# Fitting a minibinder to a FeoA-like domain

A methionine sits on a helix of the target, in a site that combines nonpolar side chains, charged residues and the edge of a β-strand. The target is a ferrous iron transporter FeoA-like domain-containing protein from Bacillota, and its partner is a 75-residue minibinder.

Target sequence: MIKEVKLDEVEIKSKVKVLGIAKESKVRRKIMDMGIVRGTEIYIEGKAPMGDPIALRLRGYSLSLRKSEARDIMVELI

Starting binder: EPPPIFIDLDASRESVRRLRRIIEEHAQSEEQREAAFRLARALASDEGGLLKVRVRLVRDADGRLVLDKIEAYFQ

Backbone model:
Amino acid sequence: MIKEVKLDEVEIKSKVKVLGIAKESKVRRKIMDMGIVRGTEIYIEGKAPMGDPIALRLRGYSLSLRKSEARDIMVELI
Amino acid sequence: EPPPIFIDLDASRESVRRLRRIIEEHAQSEEQREAAFRLARALASDEGGLLKVRVRLVRDADGRLVLDKIEAYFQ
């Protein structure tokens, strides 16, 4: 059974796979243009002490997201 | 040891050309090159100017400037 969680809820040093991006996300199109789509694997490198921003590692680059941006990305732990 | 070089880039045509040149000249692996060019294309198509990129270049043991890290974020 797949446990879908929001990306901002994932613990640091976890690896996840993208399930989808909420339609209402203000950054949805840009995230998809960067190659972050269903099936993309992401590693949670860290979070600032207040939980925001969240540093993500992808193949070849890092991406920093605000918590509000990350909560619109649905993922499963892998 | 010399300090790293940071270059901040936006969606302007000049910044996109500069990013592509940095990738061509300094990328350390084919994996990094491919990912970085994908990011460059996303930056080039960023009509709203929401995406920003910071590049970190460092000198390796031979004194050659190499692409160490690429970070992306939204403003």
């Amino acid at each position: 059974m797949i446990k879908e969680v929001k990306l901002d809820e994932v613990e640091i040093k976890s690896k996840v796979k993208v399930l989808g991006i909420a339609k209402e996300s203000k950054v949805r199109r840009k995230i998809m243009d960067m190659g972050i789509v269903r099936g993309t694997e992401i590693y949670i490198e860290g979070k600032a002490p207040m939980g925001d921003p969240i540093a993500l590692r992808l193949r070849g680059y890092s991406l920093s997201l605000r918590k509000s941006e990350a909560r619109d990305i649905m993922v499963e732990l892998i | 040891e010399p300090p790293p070089i940071f270059i901040d880039l936006d969606a302007s045509r000049e910044s996109v050309r500069r990013l592509r040149r940095i990738i061509e000249e300094h990328a350390q692996s084919e994996e990094q090159r491919e990912a970085a060019f994908r990011l460059a294309r996303a930056l080039a198509s960023d009509e709203g100017g929401l995406l920003k990129v910071r590049v970190r270049l460092v000198r390796d043991a031979d004194g050659r400037l190499v692409l160490d890290k690429i970070e992306a974020y939204f403003q």

All structures and shifts in binding described here are computational predictions, not laboratory observations.

The binder's second helix lies across that methionine, target Met34, while its third strand pairs with the target's backbone at Ser62 and Ser64. Each candidate makes one change to the binder and is compared with the best design so far. A change is carried forward only where stated.

## The strands and adjoining loops

Q: Binder Leu51, in the second strand, rests against target Met34. What does Leu51→Ile do?

A: It gives a predicted loss. Isoleucine contacts target Lys30 instead of Met34. The volume is the same, so branching nearer the backbone probably spoils the fit to the methionine.

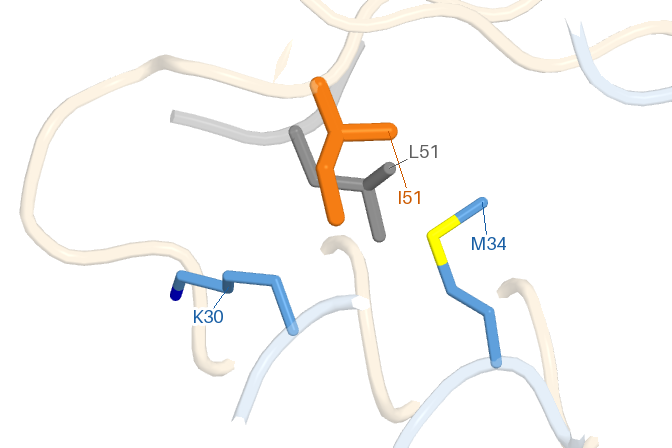
Leu51→Ile near target Lys30 and Met34, with the old side chain gray, the new one orange and target residues blue. Each close-up shows one of several predicted models, with close polar atoms joined by dashes; a bond that most other predictions lack is treated as absent in the text.

Q: Binder Ala72, in the third strand, forms backbone hydrogen bonds with target Ser62 and Ser64. How does Ala72→Glu fare?

A: The modelled interface deteriorates sharply, and the binder cannot be placed reliably. A long, charged side chain may be hard to accommodate where the strands meet.

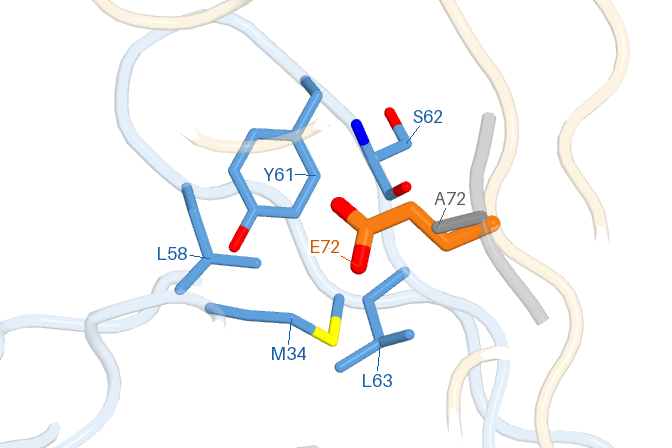
Ala72→Glu laid onto the earlier pose, near target Met34, Tyr61, Ser62 and Leu63.

Q: Gln75, at the binder's end, only grazes target Arg66. What follows from Gln75→Trp?

A: Predicted binding is essentially unchanged. Tryptophan also just brushes Arg66, suggesting that its extra surface goes unused. Elsewhere, binder Ala72 picks up target Tyr61, while binder Ala42 leaves target Asp33.

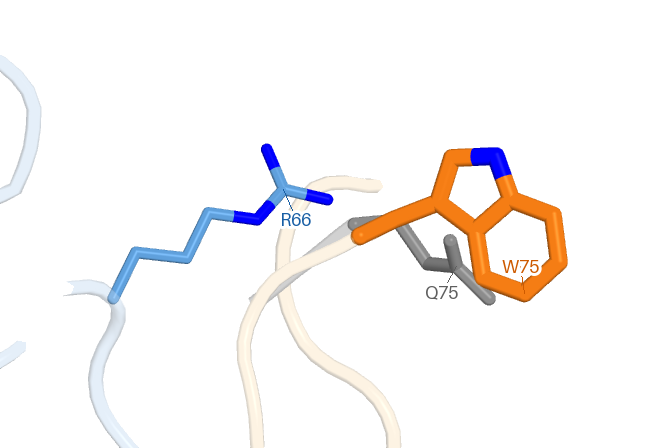
Gln75→Trp beside target Arg66.

Q: Asp46, in a binder loop, lies against target Lys30 and forms a salt bridge with it. What about Asp46→Gly?

A: The predicted loss is large, with no dependable bound arrangement. Glycine removes the negative charge and may also loosen the loop, and either could contribute.

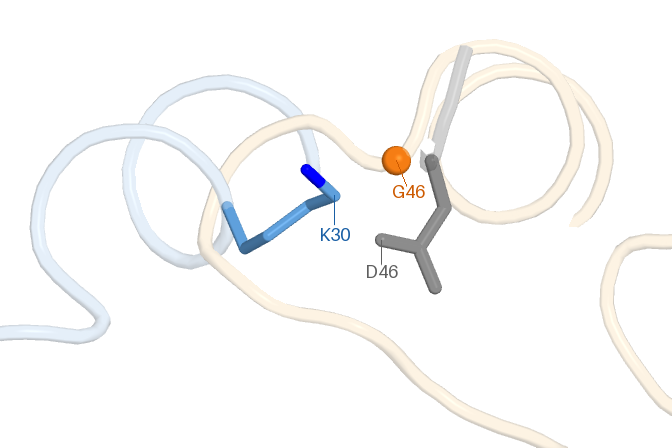
Asp46→Gly laid onto the earlier pose, beside target Lys30.

Q: Binder Phe74, in the third strand, nestles among target Val27, Lys30, Ile31, Leu65 and Glu69. What does Phe74→Ile bring?

A: A large predicted loss follows, and the binder's placement becomes uncertain. The shorter, β-branched isoleucine probably cannot fill this largely nonpolar pocket as a flat ring does.

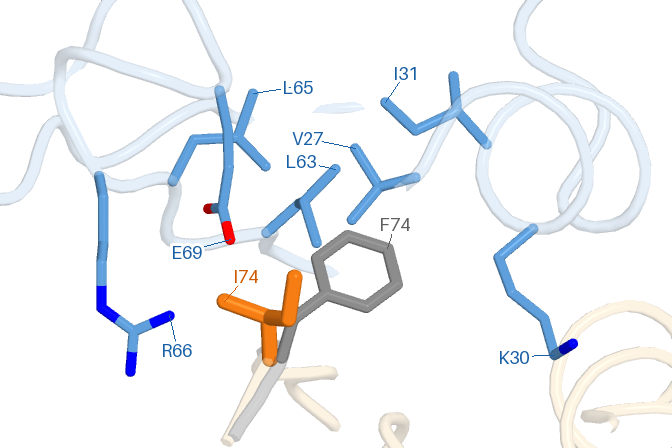
Phe74→Ile laid onto the earlier pose, among target residues including Val27, Ile31 and Leu65.

Q: Binder Ala72 meets target Ser62 and Ser64 through its backbone. What happens with Ala72→Gly?

A: The modelled interface deteriorates badly. The hydrogen bonds persist, binder Glu71 gains contact with target Ser62, and binder Ala42 loses target Asp33. These shifts hardly explain so large an effect, but glycine's flexibility may destabilize the strand.

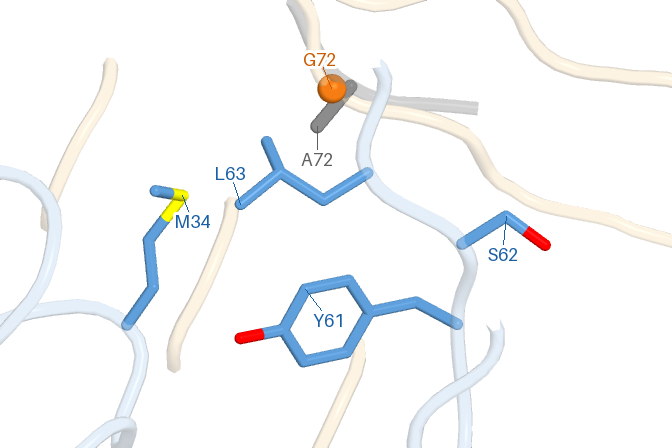
Ala72→Gly near target Met34, Tyr61, Ser62 and Leu63.

Q: Binder Phe74 sits between target Val27, Ile31 and Leu65. How does Phe74→Leu compare?

A: This candidate shows a predicted loss. Leucine keeps most of the pocket contacts, trades target Glu69 for Met34 and adds a backbone hydrogen bond to target Ser64, which binder Tyr73 now touches too. The added contacts apparently do not make up for the ring's fit.

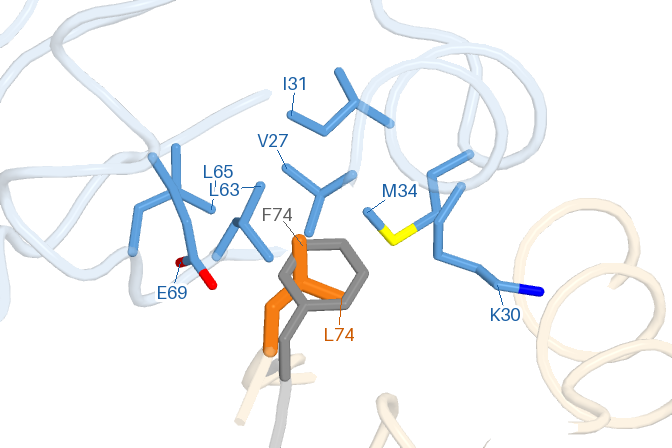
Phe74→Leu among target residues including Val27, Ile31, Met34 and Leu65.

Q: In the same target pocket, what is the effect of Phe74→Trp?

A: There is a large predicted loss, and no trustworthy complex emerges. Tryptophan may be too bulky, which suggests that shape matters as well as aromatic character.

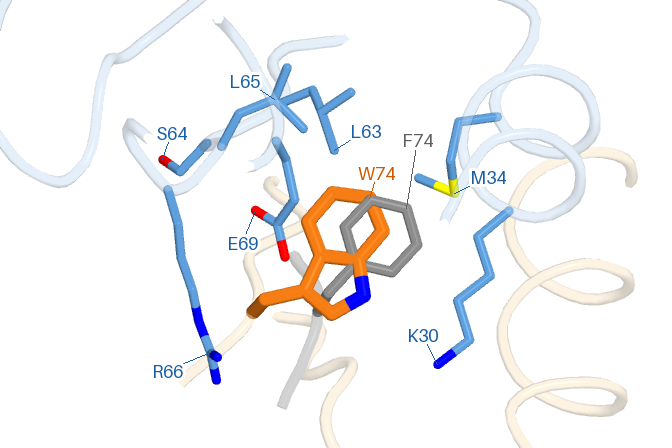
Phe74→Trp among target residues including Lys30, Met34 and Leu65.

## Along the target's helix

Q: Gly48, in a binder loop, has no lasting contact with the target. What does Gly48→Asp do?

A: The modelled interface improves, and the change is carried forward. Asp48 forms a salt bridge with target Lys30, already the partner of binder Asp46. More negative charge around the lysine's amino group is the likely benefit.

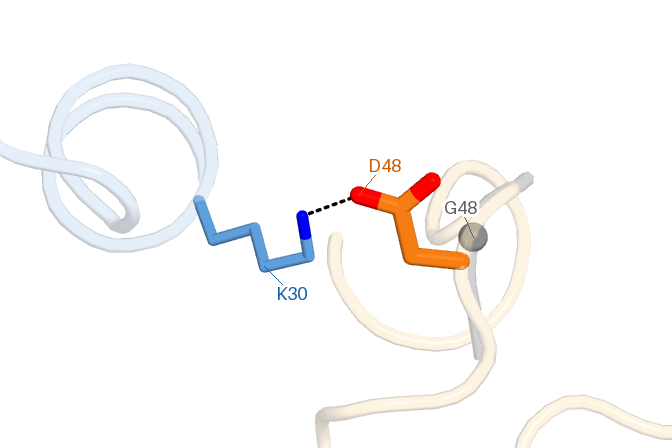
Gly48→Asp beside target Lys30.

Q: Ser45, on the binder's second helix, scarcely reaches target Asp33. How does Ser45→Arg fare?

A: It brings a predicted gain and joins Asp48 in the best design so far. The longer side chain lies against Asp33 and forms a salt bridge with it. That attraction seems to outweigh coming close to the positive charge of target Arg29.

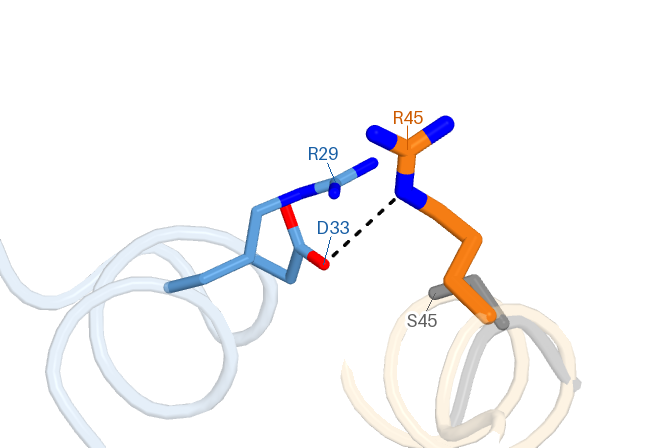
Ser45→Arg near target Arg29 and Asp33.

## The strand pairing and the helix beside it

Q: With Arg45 and Asp48 in the binder, its Phe74 touches target Met34 along with the rest of the pocket. What does Phe74→Leu do in this setting?

A: The predicted loss is large this time. Leucine misses target Ile31 and Met34, and target Tyr61 contacts binder Ala72 in place of Ala35. The added salt bridges apparently cannot compensate for an underfilled pocket.

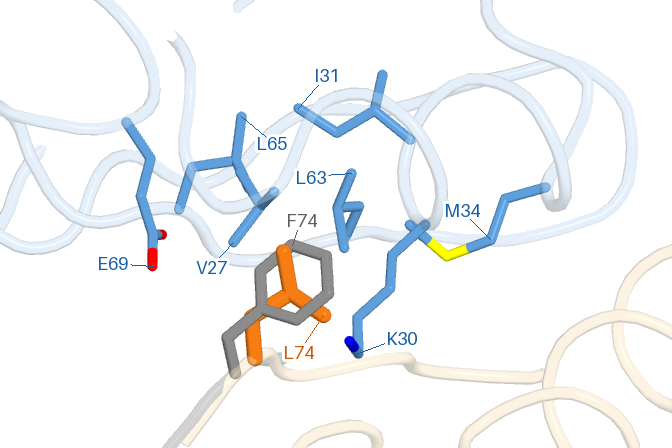
Phe74→Leu among target residues including Lys30, Ile31, Met34 and Glu69.

Q: Binder Ala72 still pairs with target Ser62 and Ser64. What comes of Ala72→Leu?

A: The modelled interface deteriorates severely, leaving the binding geometry unresolved. Together with glutamate and glycine, this suggests a position with little room that also needs a backbone firmer than glycine's.

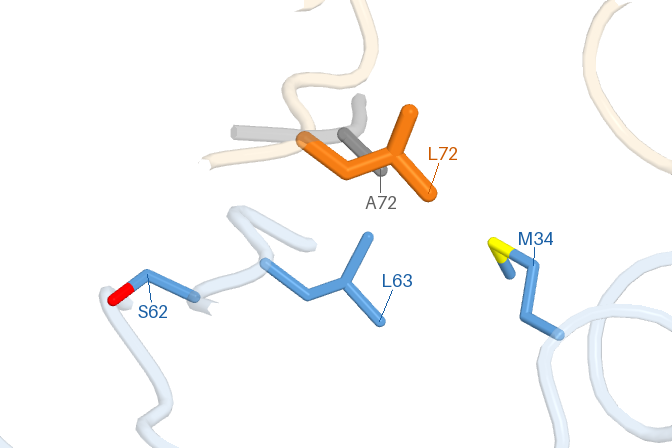
Ala72→Leu near target Met34, Ser62 and Leu63.

Q: Next door, binder Glu71 makes only glancing contact with target Ser62. What about Glu71→Pro?

A: A large predicted loss results, with no convincing placement of the binder. Proline lacks an amide hydrogen and restricts the backbone, so it probably distorts the strand that pairs with the target.

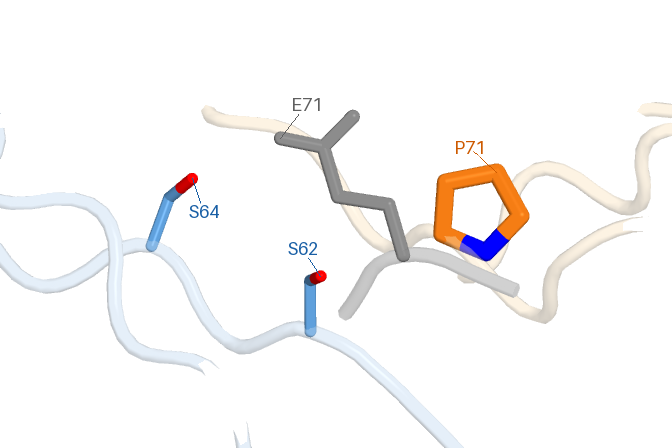
Glu71→Pro laid onto the earlier pose, beside target Ser62 and Ser64.

Q: Arg41, in the binder's second helix, lightly brushes target Asp33. How does Arg41→Pro turn out?

A: Predicted binding stays about level. Proline makes no sustained target contact, binder Glu34 gains a salt bridge with target Arg59, and binder Arg45 is no longer close to target Arg29. Proline usually strains a helix, though these shifts may offset that cost.

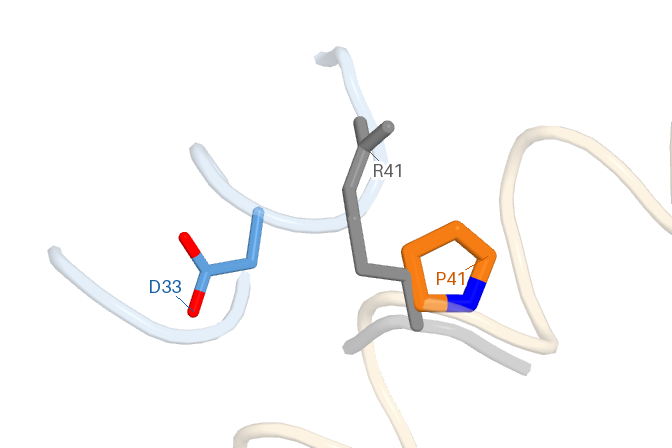
Arg41→Pro beside target Asp33.

Q: Binder Ile70, in the third strand, leans on target Tyr61 and forms a backbone hydrogen bond with target Ser62. What does Ile70→Asn do?

A: The modelled interface deteriorates. The backbone bond survives, but Tyr61 loses contact with both this residue and binder Ala35, and binder Ala42 leaves target Met34. A polar amide is probably a poorer partner for the tyrosine ring.

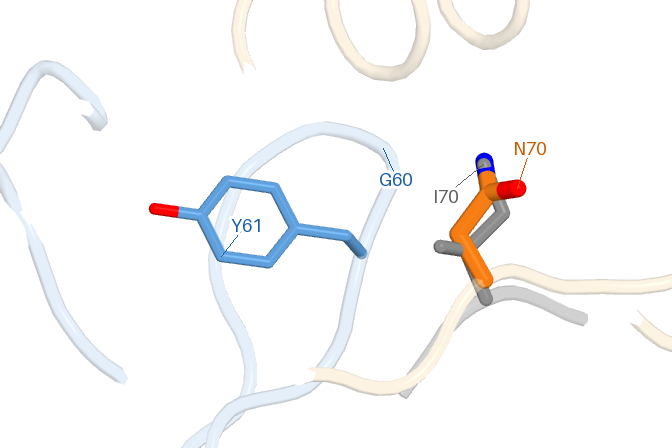
Ile70→Asn near target Gly60 and Tyr61.

Q: Binder Phe74 contacts target Val27, Lys30, Ile31, Met34, Leu65 and Glu69. What follows from Phe74→Met?

A: The candidate suffers a large predicted loss. Methionine retains only Val27 and Lys30, and binder Ala35 loses target Tyr61. As with the other replacements here, being hydrophobic seems insufficient without phenylalanine's shape.

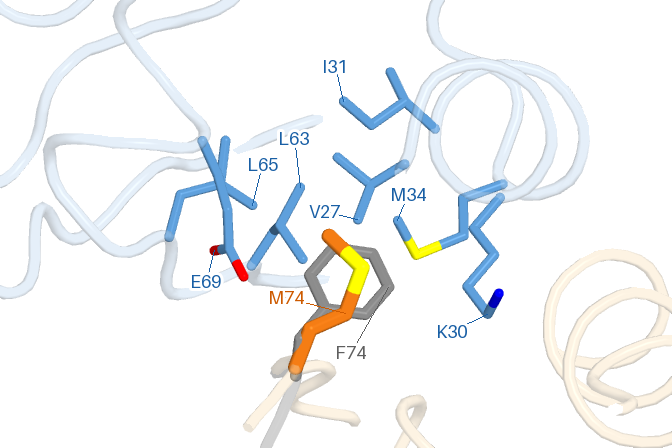
Phe74→Met among target residues including Val27, Lys30, Ile31 and Leu65.

Q: Binder Glu71 just skims target Ser62. How does Glu71→His fare?

A: The result is a predicted gain, and His71 is kept. Histidine settles against Ser62 and hydrogen-bonds to target Ser64, plausibly reinforcing the strand pairing without proline's backbone constraints. Binder Arg38 and Ala72 also gain contact with target Gly35 and Tyr61, respectively. In exchange, binder Glu31 loses its salt bridge to target Arg59, binder Ala42 leaves target Met34, and binder Phe74 leaves target Glu69.

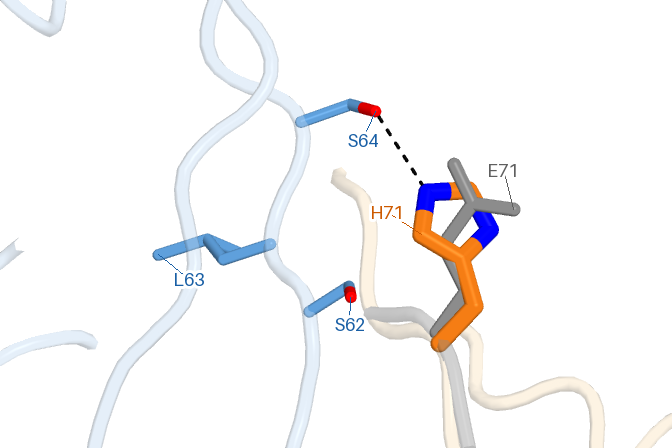
Glu71→His beside target Ser62, Leu63 and Ser64.

## Around target Lys30 and Met34

Q: Leu50, in a binder loop, rests on target Lys30. What does Leu50→Thr bring?

A: The modelled interface holds steady, so leucine stays. Threonine hydrogen-bonds to Lys30, apparently a fair exchange for packing. Lysine can accept either partner, having both a hydrocarbon stem and a charged tip.

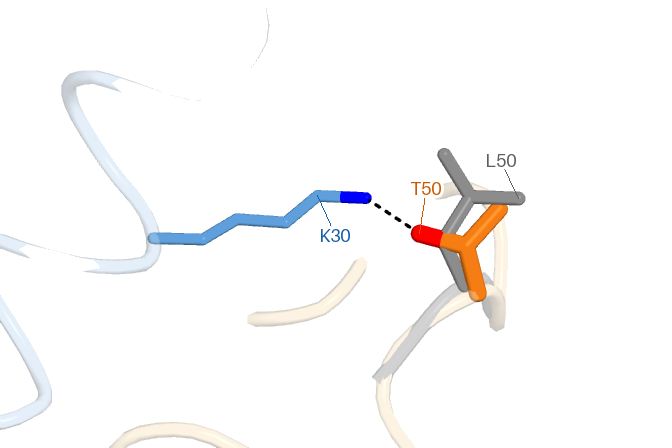
Leu50→Thr beside target Lys30.

Q: Arg38, on the binder's second helix, covers target Met34 and Gly35 and lies near the like charge of target Arg59. What happens with Arg38→Phe?

A: There is no appreciable predicted gain or loss, and arginine remains. The ring touches all of those target residues. Binder Arg41 gains a hydrogen bond to the backbone of target Asp33 and binder Ala42 regains Met34, while binder Ala72 loses target Tyr61. These contacts do not reveal why removing the repulsion brings no net benefit.

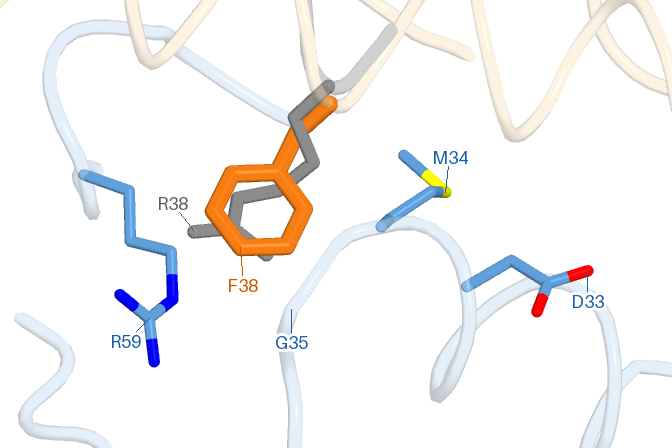
Arg38→Phe near target Asp33, Met34, Gly35 and Arg59.

## The interface as a whole

The best design overall combines Ser45→Arg, Gly48→Asp and Glu71→His. It shows a large predicted gain over the start, and its interface is modelled with confidence.

Final binder: EPPPIFIDLDASRESVRRLRRIIEEHAQSEEQREAAFRLARALARDEDGLLKVRVRLVRDADGRLVLDKIHAYFQ

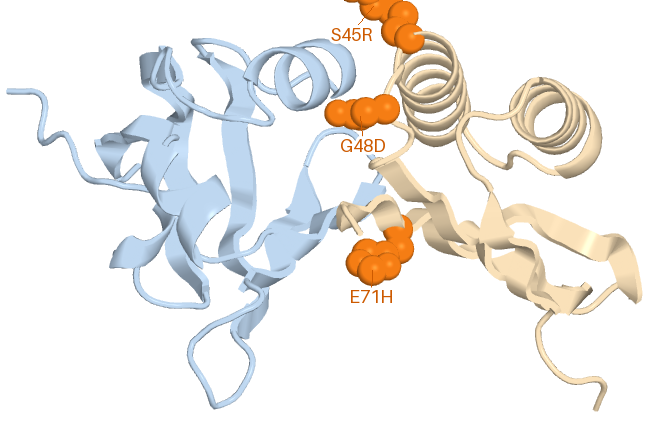
The final complex, with the target pale blue, the binder pale orange and side chains that differ from the start as orange spheres.

The predictions favor a binder strand paired with target Ser62 and Ser64, carrying closely fitted side chains. On the binder, that means nonpolar Ile70 against target Tyr61, a hydrogen-bonding histidine at 71 and a small alanine at 72. At 74, phenylalanine suits the pocket of target Val27, Ile31, Met34 and Leu65 better than any alternative tried.

Along the target's helix, the predictions favor complementary charge: binder Asp46 and Asp48 around target Lys30, and binder Arg45 at target Asp33. Binder Leu51 supplies nonpolar packing against target Met34. Binder positions 38, 41, 50 and 75 look more permissive, although each was tested with just one replacement.

The changes to avoid, by these predictions, are glycine or proline in the pairing strand, a larger side chain at 72, a polar one at 70, isoleucine at 51, removal of the aspartate at 46 and replacement of the phenyl ring at 74.